User: What chemical problem does this site on 3-demethylubiquinone-9 3-methyltransferase from Eubacteriales pose for a minibinder?

Target: MYSEIFSKVYDAFGWNYYPESFAQLLLKWIEEKGITVKNMLDLGCGTGILCSIMQEHGIEAHGMDLSHGMIAMAKEKYPQLRFEQGNMVTWKPEKSYDLVTSTCDALNHILEPEEVKAVFRNVYSYVNPGGYFLFDLLREGEAEECEPVELGELEGKRLQFQIRHPQEGFVTLQTDLYEGEQLVNTEKIQERIYSSEWIMEELRRAGFSDVTCTDQLLEGHEEHAATWFVIAKK

Starting binder: MKKKKEVRRLLFFFKMMHKAVVVALEVLAKLFFNDDDDDEDEEFFEKMVEQVEERAEEIKEAAEELEEEDE

Predicted starting complex, target first:
Amino acid sequence: MYSEIFSKVYDAFGWNYYPESFAQLLLKWIEEKGITVKNMLDLGCGTGILCSIMQEHGIEAHGMDLSHGMIAMAKEKYPQLRFEQGNMVTWKPEKSYDLVTSTCDALNHILEPEEVKAVFRNVYSYVNPGGYFLFDLLREGEAEECEPVELGELEGKRLQFQIRHPQEGFVTLQTDLYEGEQLVNTEKIQERIYSSEWIMEELRRAGFSDVTCTDQLLEGHEEHAATWFVIAKK
Amino acid sequence: MKKKKEVRRLLFFFKMMHKAVVVALEVLAKLFFNDDDDDEDEEFFEKMVEQVEERAEEIKEAAEELEEEDE
Repeated sequence: MYSEIFSKVYDAFGWNYYPESFAQLLLKWIEEKGITVKNMLDLGCGTGILCSIMQEHGIEAHGMDLSHGMIAMAKEKYPQLRFEQGNMVTWKPEKSYDLVTSTCDALNHILEPEEVKAVFRNVYSYVNPGGYFLFDLLREGEAEECEPVELGELEGKRLQFQIRHPQEGFVTLQTDLYEGEQLVNTEKIQERIYSSEWIMEELRRAGFSDVTCTDQLLEGHEEHAATWFVIAKK
Repeated sequence: MKKKKEVRRLLFFFKMMHKAVVVALEVLAKLFFNDDDDDEDEEFFEKMVEQVEERAEEIKEAAEELEEEDE
């Protein structure tokens, strides 16, 4: 019951658009760079849309996510694909991959720098020689506070959204539910913005030899102006 | 320069809003639909989702207009 309503909502929001757009960009990047990718792992795969698209194009795609709910939905939608629940800080697959991805600023949800370093060491251990770790990040200086924005109002129930003070590199995404003037519930998502220079340095310390940070994965293709793409080769 | 920064701010806001909406709707589902097969609550929920989507699209369009004006 609960998961049926959530599935309808999730599909209705078009969350599919970003994974679909990124998949096409990723496929073009693989082709234009002449990179051979037989298999891949998506860290923070959500409901598995990127994995599904890459599989349709002949790349064996596996996914993992911290959310039990996301993994349950991914397995229901794509029973032929492999998905695992786990924490990318500590979780390791049983096999190695030509390509490891992490999209939709999944790494920014890690609030502790030492845990980011652990992710880099883990990923390095299961990327095949000559393989890649490719992920996106929130850009420095893009997180400004906003006044609360009304997302919707129906029958006295109101949803408001705000981005709260970035301080010390932190961003809080706050969603408030009101019943009239009464605050009923608050949900918060916390993210940390890491210096792109620090990220590249820590990837090199983990063993990656060819680290690039760019706002265009392909020349002339800027999908998300507020995003860094980081590409690290083993 | 100032318009280019404002476009990036709106696109960042749009990206973060999409991320936060999933959480907000999970909360709504828990608060209004837990163990309940009430058609009125489901219809209300779906209508609220539509309003949030419309608001998100308005913000996206505003960002695109700013990009076009930055010539």

Advisor: The site mixes aromatic and aliphatic surfaces with many acidic side chains, so this two-helix binder must cover nonpolar patches while accommodating nearby charges. All structures and outcomes here reflect a model's prediction of the interface, not laboratory measurement. Each trial makes replacements in the binder and is compared with the reference, the best design so far.

User: What happens with E26→M and E42→D? E26 lies against target F6, and E42 forms a salt bridge with target K8.

Advisor: The pair is predicted to be neutral, so the starting design remains the reference. M26 still meets target F6 and D42 keeps the salt bridge, which suggests that each fills the old role.

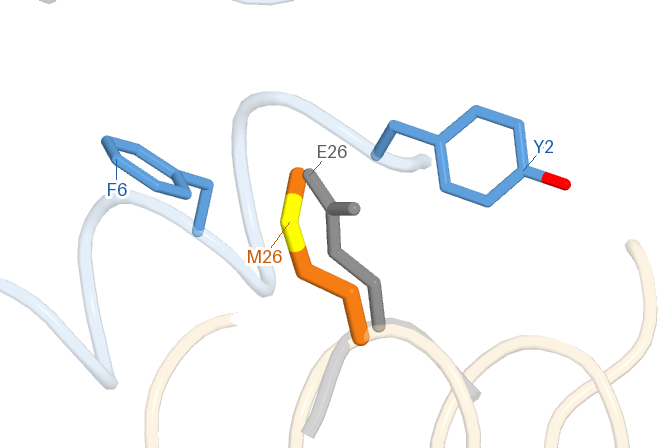
E26→M near target Y2 and F6, with the old side chain gray, the new one orange and target residues blue. Dashes in these pictures mark polar contacts in a single prediction; the text goes by what most predictions agree on, which may be fewer bonds.

User: And M48→F? This second-helix methionine rests on target G152, E153, L154 and L159.

Advisor: It ranks higher and becomes the reference. F48 touches the same residues, though a few contacts elsewhere lapse. A flat, rigid ring probably covers this strand surface better than a flexible chain, helped by target G152 having no side chain.

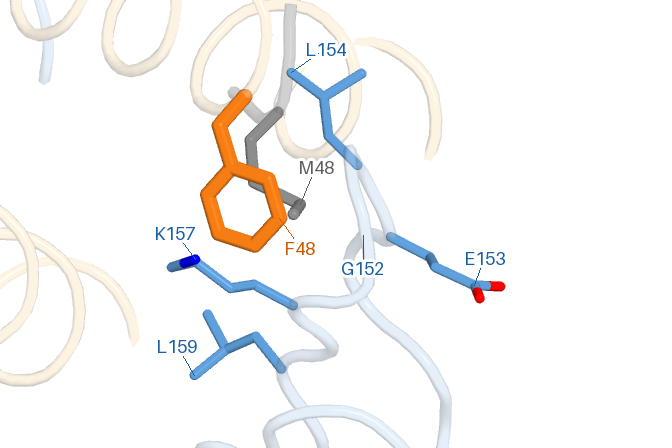
M48→F with target G152, E153, L154, K157 and L159.

User: What about K4→V, R8→E and K19→L, in the first helix? K4 pairs with target E222, and R8 with target E142, near R139 and H224. K19 forms salt bridges with target D105 and E191 and hydrogen bonds with H109 and the C104 backbone.

Advisor: Computed binding goes down sharply, and the model can no longer place the binder reliably. Losing positive charges that face acidic partners is a plausible cause, especially at the well-connected K19, but no single replacement can be blamed.

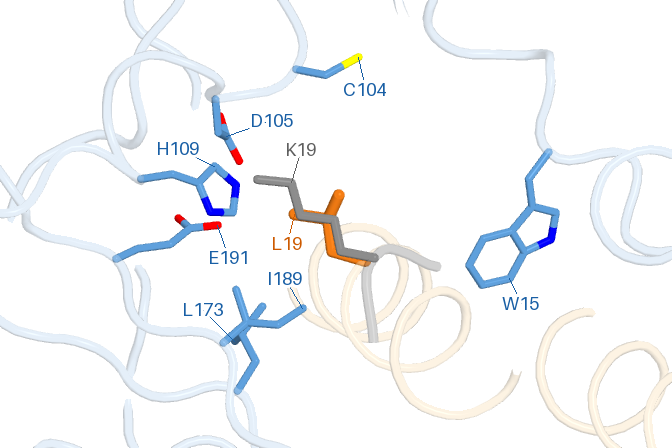
K19→L with target C104, D105, H109 and E191.

User: How do L11→T, K60→R and E67→R fare? L11 touches target H224 and A225, K60 has no consistent partner, and E67 only grazes target H224.

Advisor: They leave the ranking about level, and the reference stands. T11 brushes target A226, R60 remains unpartnered, and R67 reaches target E223. These positions seem peripheral.

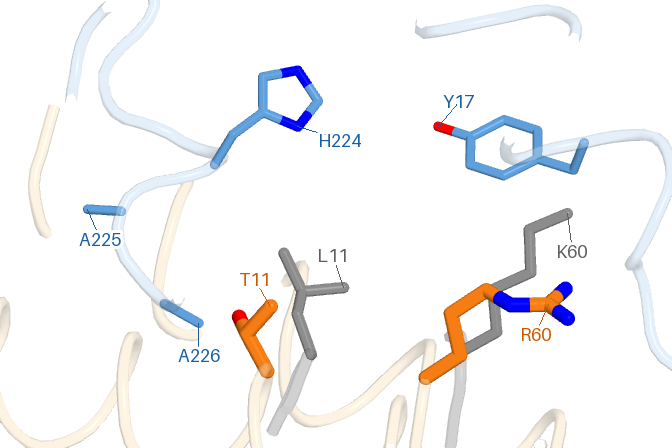
L11→T and K60→R with target Y17, H224, A225 and A226.

User: What does R55→K do? The arginine sits against target L151 and hydrogen bonds to the backbone of target E150.

Advisor: Computed binding hardly moves, so R55 stays. Lysine keeps the contact with target L151 but loses the hydrogen bond, which apparently contributes little.

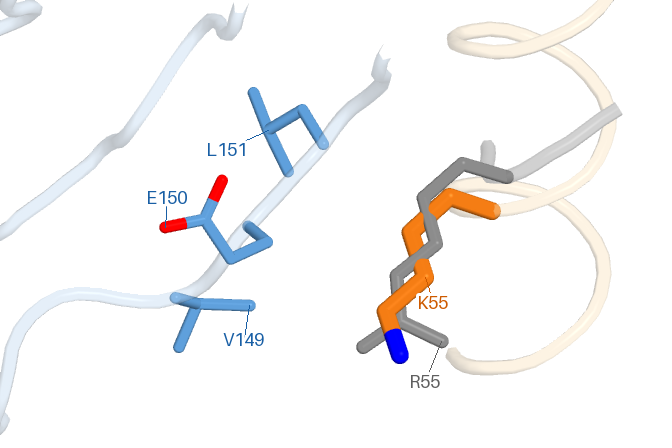
R55→K beside target V149, E150 and L151.

User: And K4→M, at the lysine that pairs with target E222?

Advisor: This is predicted to be neutral and is not kept. M4 has no lasting target contact. An exposed salt bridge competes with water, which may explain why this one is dispensable. It also points to positions 8 and 19 for the earlier collapse, although valine at 4 was never tried alone.

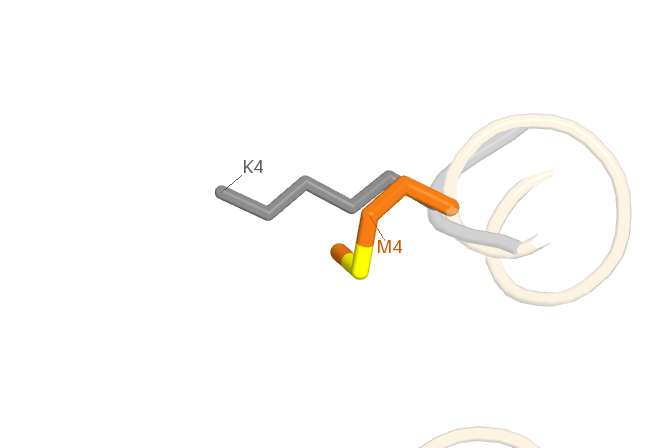
K4→M, with the old binder overlaid on the new pose and no target residue close enough to draw.

User: What about F32→Y? That ring ends the first helix and leans on target K157.

Advisor: It comes out even in the prediction, leaving F32 in place. Tyrosine keeps target K157, reaches L177 and hydrogen bonds to E179. The new bond may only repay the cost of taking water away from its polar groups.

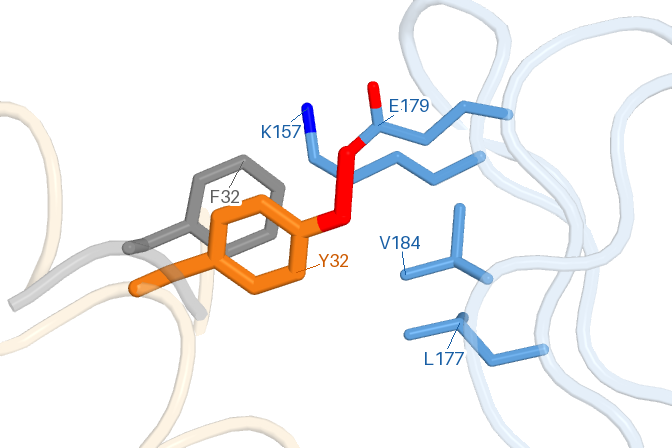
F32→Y among target K157, L177, E179 and V184.

User: Suppose F13→L comes with A56→L. Binder F13 touches target C146, V149 and F161, while A56 touches the target's own F13.

Advisor: Together they are predicted to stabilize the complex, and both enter the reference. L13 keeps target C146 and F161, L56 meets target F13, and binder K15 gains a hydrogen bond to target T227. Leucine may fit more easily at 13 or cover more of the target's ring at 56; the trial cannot separate these effects.

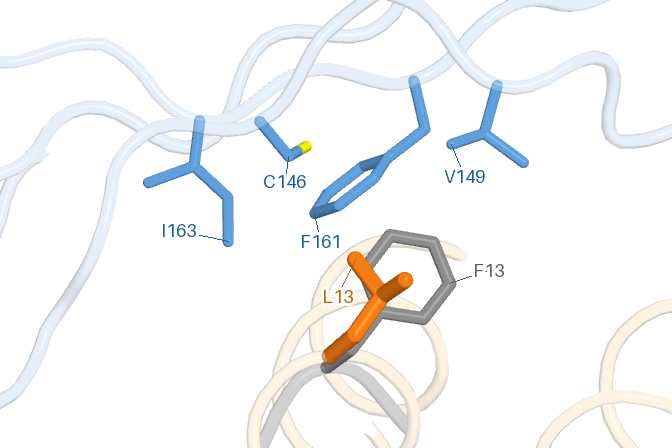
F13→L with target C146, V149, F161 and I163.

User: How does V49→D turn out? This second-helix valine also lies against target F13.

Advisor: It is predicted to be strongly deleterious. D49 touches target A12 and F13 and hydrogen bonds to the latter's backbone, while binder L56 loses its contact there. Burying a carboxylate against a nonpolar surface probably costs far more than that bond returns.

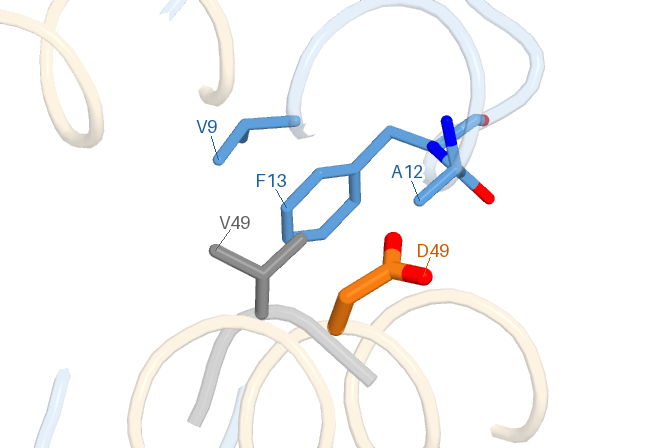
V49→D with target V9, A12 and F13.

User: And L13→Y, F44→L and E53→L? L13 contacts target C146 and F161, F44 covers target L154, E155 and K157, and E53 touches target F13.

Advisor: This set ranks lower and is dropped. Y13 trades target F161 for I163, L44 loses target K157, and L53 shifts to target A12. Binder M17 and V52 also lose contacts with target L151 and F13, respectively. A bulky ring at 13 could disturb the fit, consistent with the earlier leucine result, but neither trial isolates that position.

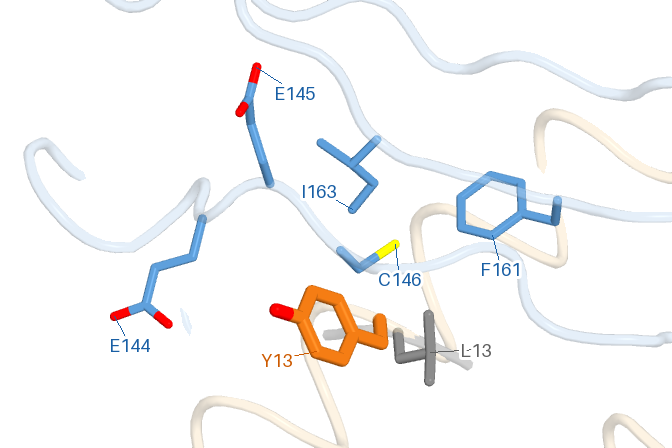
L13→Y near target C146, F161 and I163.

User: What about M17→V, L25→Y and A29→F? M17 rests on target L151 and F161, L25 rests on target V9, and A29 has no regular partner.

Advisor: They come out behind in the prediction, so the reference holds. V17 keeps its partners, Y25 adds target F13, and F29 reaches target Y2 and I5. The contacts do not explain the decline, though the rings might crowd the target's first helix.

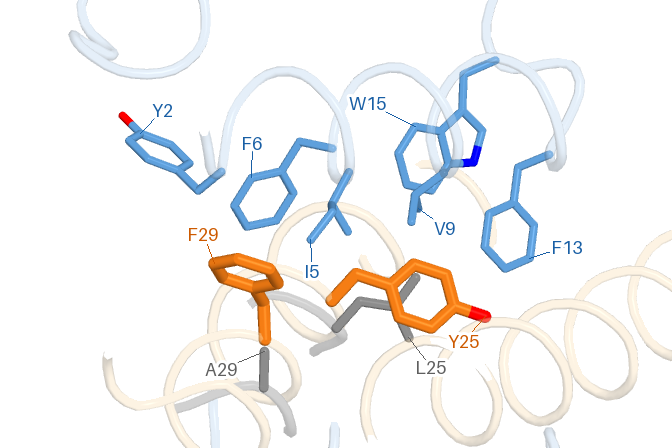
L25→Y and A29→F with target Y2, I5, F6, V9 and F13.

User: What does L25→H do alone at that contact with target V9?

Advisor: It is predicted to destabilize the complex greatly. H25 meets target Y2 and F6 instead, and binder V23, A24 and E26 lose contacts. A polar ring seems poorly suited to this nonpolar patch, a reading that also fits tyrosine.

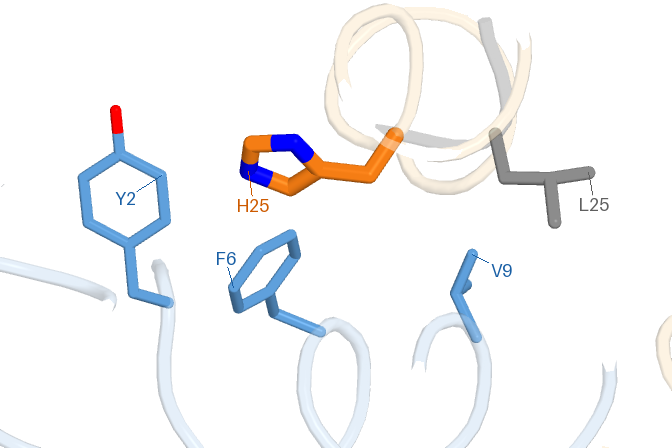
L25→H with target Y2, F6 and V9.

User: How about V27→A, L28→V and V52→I? V27 touches target E187, L28 touches target L177, and V52 sits against target F13 and L151.

Advisor: Computed binding goes up, and all three are carried forward. Each keeps its partners, and binder E26 gains a hydrogen bond to target Y10. Trimming the first helix while adding bulk to the second may improve the fit, but the individual shares are unknown.

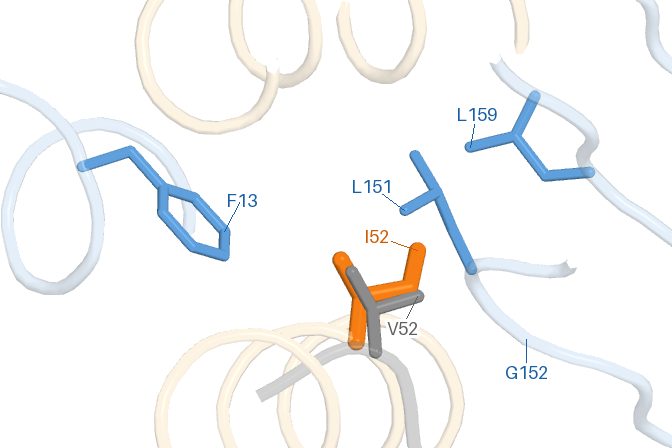
V52→I with target F13, L151, G152 and L159.

User: And K15→R, E26→P and R55→K? K15 touches target C104, pairs with D105 and hydrogen bonds to T227. E26 contacts target F6 and Y10, while R55 contacts target L151 and the E150 backbone.

Advisor: The combination is predicted to be beneficial and becomes the reference. R15 lies against target Y18 and C104 and bridges both D105 and D136. P26 keeps target F6, and K55 touches target V149 and L151. The old hydrogen bonds at all three positions disappear.

Arginine's broad charged group plausibly suits the neighboring aspartates, and R55→K was neutral alone. Still, proline, which usually strains a helix, may have its own effect, so R15 cannot take sole credit.

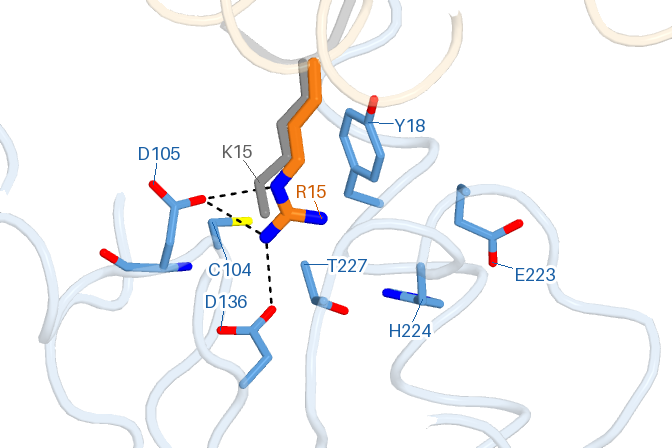
K15→R with target Y18, C104, D105, D136 and T227.

User: What happens with K19→Y, K30→E and F32→R? K19 engages target C104, D105, H109, I189 and E191, K30 skims target Y2, and F32 leans on target K157.

Advisor: The design ranks lower, and none is kept. Y19 retains the hydrogen bond to the target's C104 backbone but loses the salt bridges and the bond to H109. E30 has no stable partner, and R32 hydrogen bonds through its backbone to target K157. As with leucine, an uncharged residue at 19 probably leaves the target's acids uncompensated, though other replacements accompanied both.

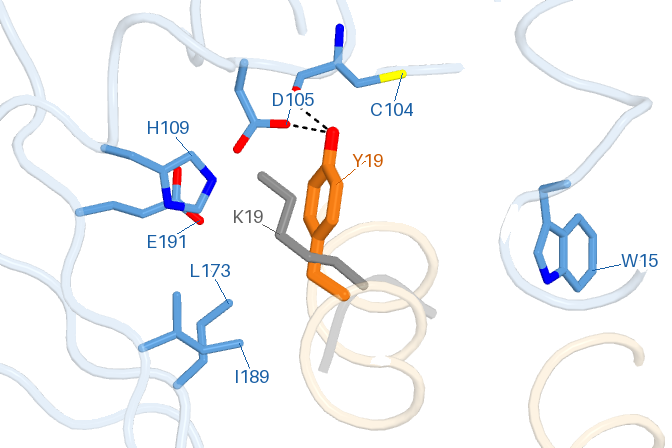
K19→Y with target C104, D105, H109 and E191.

User: And L31→A with F44→L? L31 touches target K157, L177 and V184, and F44 touches target L154 and E155.

Advisor: Computed binding is essentially unchanged, so the reference stays. A31 keeps only target K157, while L44 keeps its partners. Bulk seems optional at these positions, which makes F44→L a less likely cause of the earlier decline.

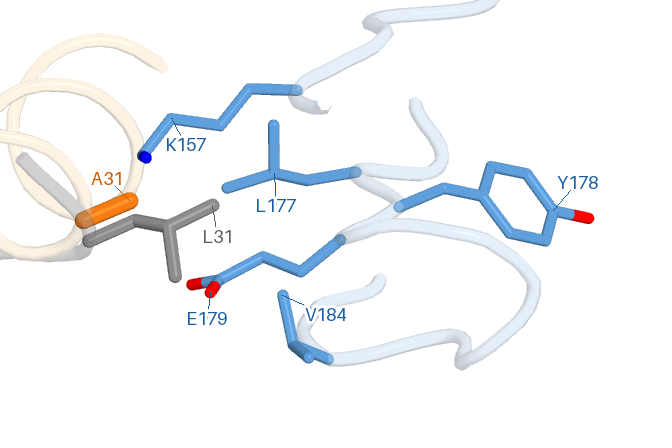
L31→A with target K157, L177, E179 and V184.

User: Which design is best overall?

Advisor: The one carrying F13→L, K15→R, E26→P, V27→A, L28→V, M48→F, V52→I, R55→K and A56→L. It ranks far higher than the start, with a confidently predicted interface.

Its sequence: MKKKKEVRRLLFLFRMMHKAVVVALPAVAKLFFNDDDDDEDEEFFEKFVEQIEEKLEEIKEAAEELEEEDE

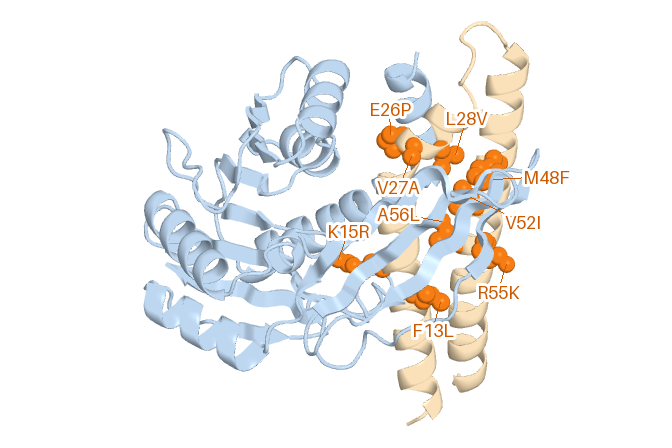
The final complex, with the target pale blue, the binder pale orange and side chains that differ from the start as orange spheres.

User: So what does this target want from a binder?

Advisor: The predictions favor positive charges at the acidic cluster, surrounded by well-fitted nonpolar side chains. Binder K19 serves target D105, H109 and E191, and binder R15 serves target D105 and D136, although neither position was varied alone.

The clearest single replacements favor an aromatic ring at binder position 48, over target G152 to L159, and aliphatic side chains at 25 and 49, against the target helix bearing F6, V9 and F13. Grouped replacements support leucine at 13, near target F161, isoleucine at 52 and leucine at 56, both on target F13, and small residues at 27 and 28.

The predictions argue against a charge at 49, a polar ring at 25 and, less certainly, a large ring at 13 or an uncharged residue at 19. Peripheral binder positions such as 4, 11, 31 and 60 appear tolerant, and an added hydrogen bond does not by itself raise computed binding.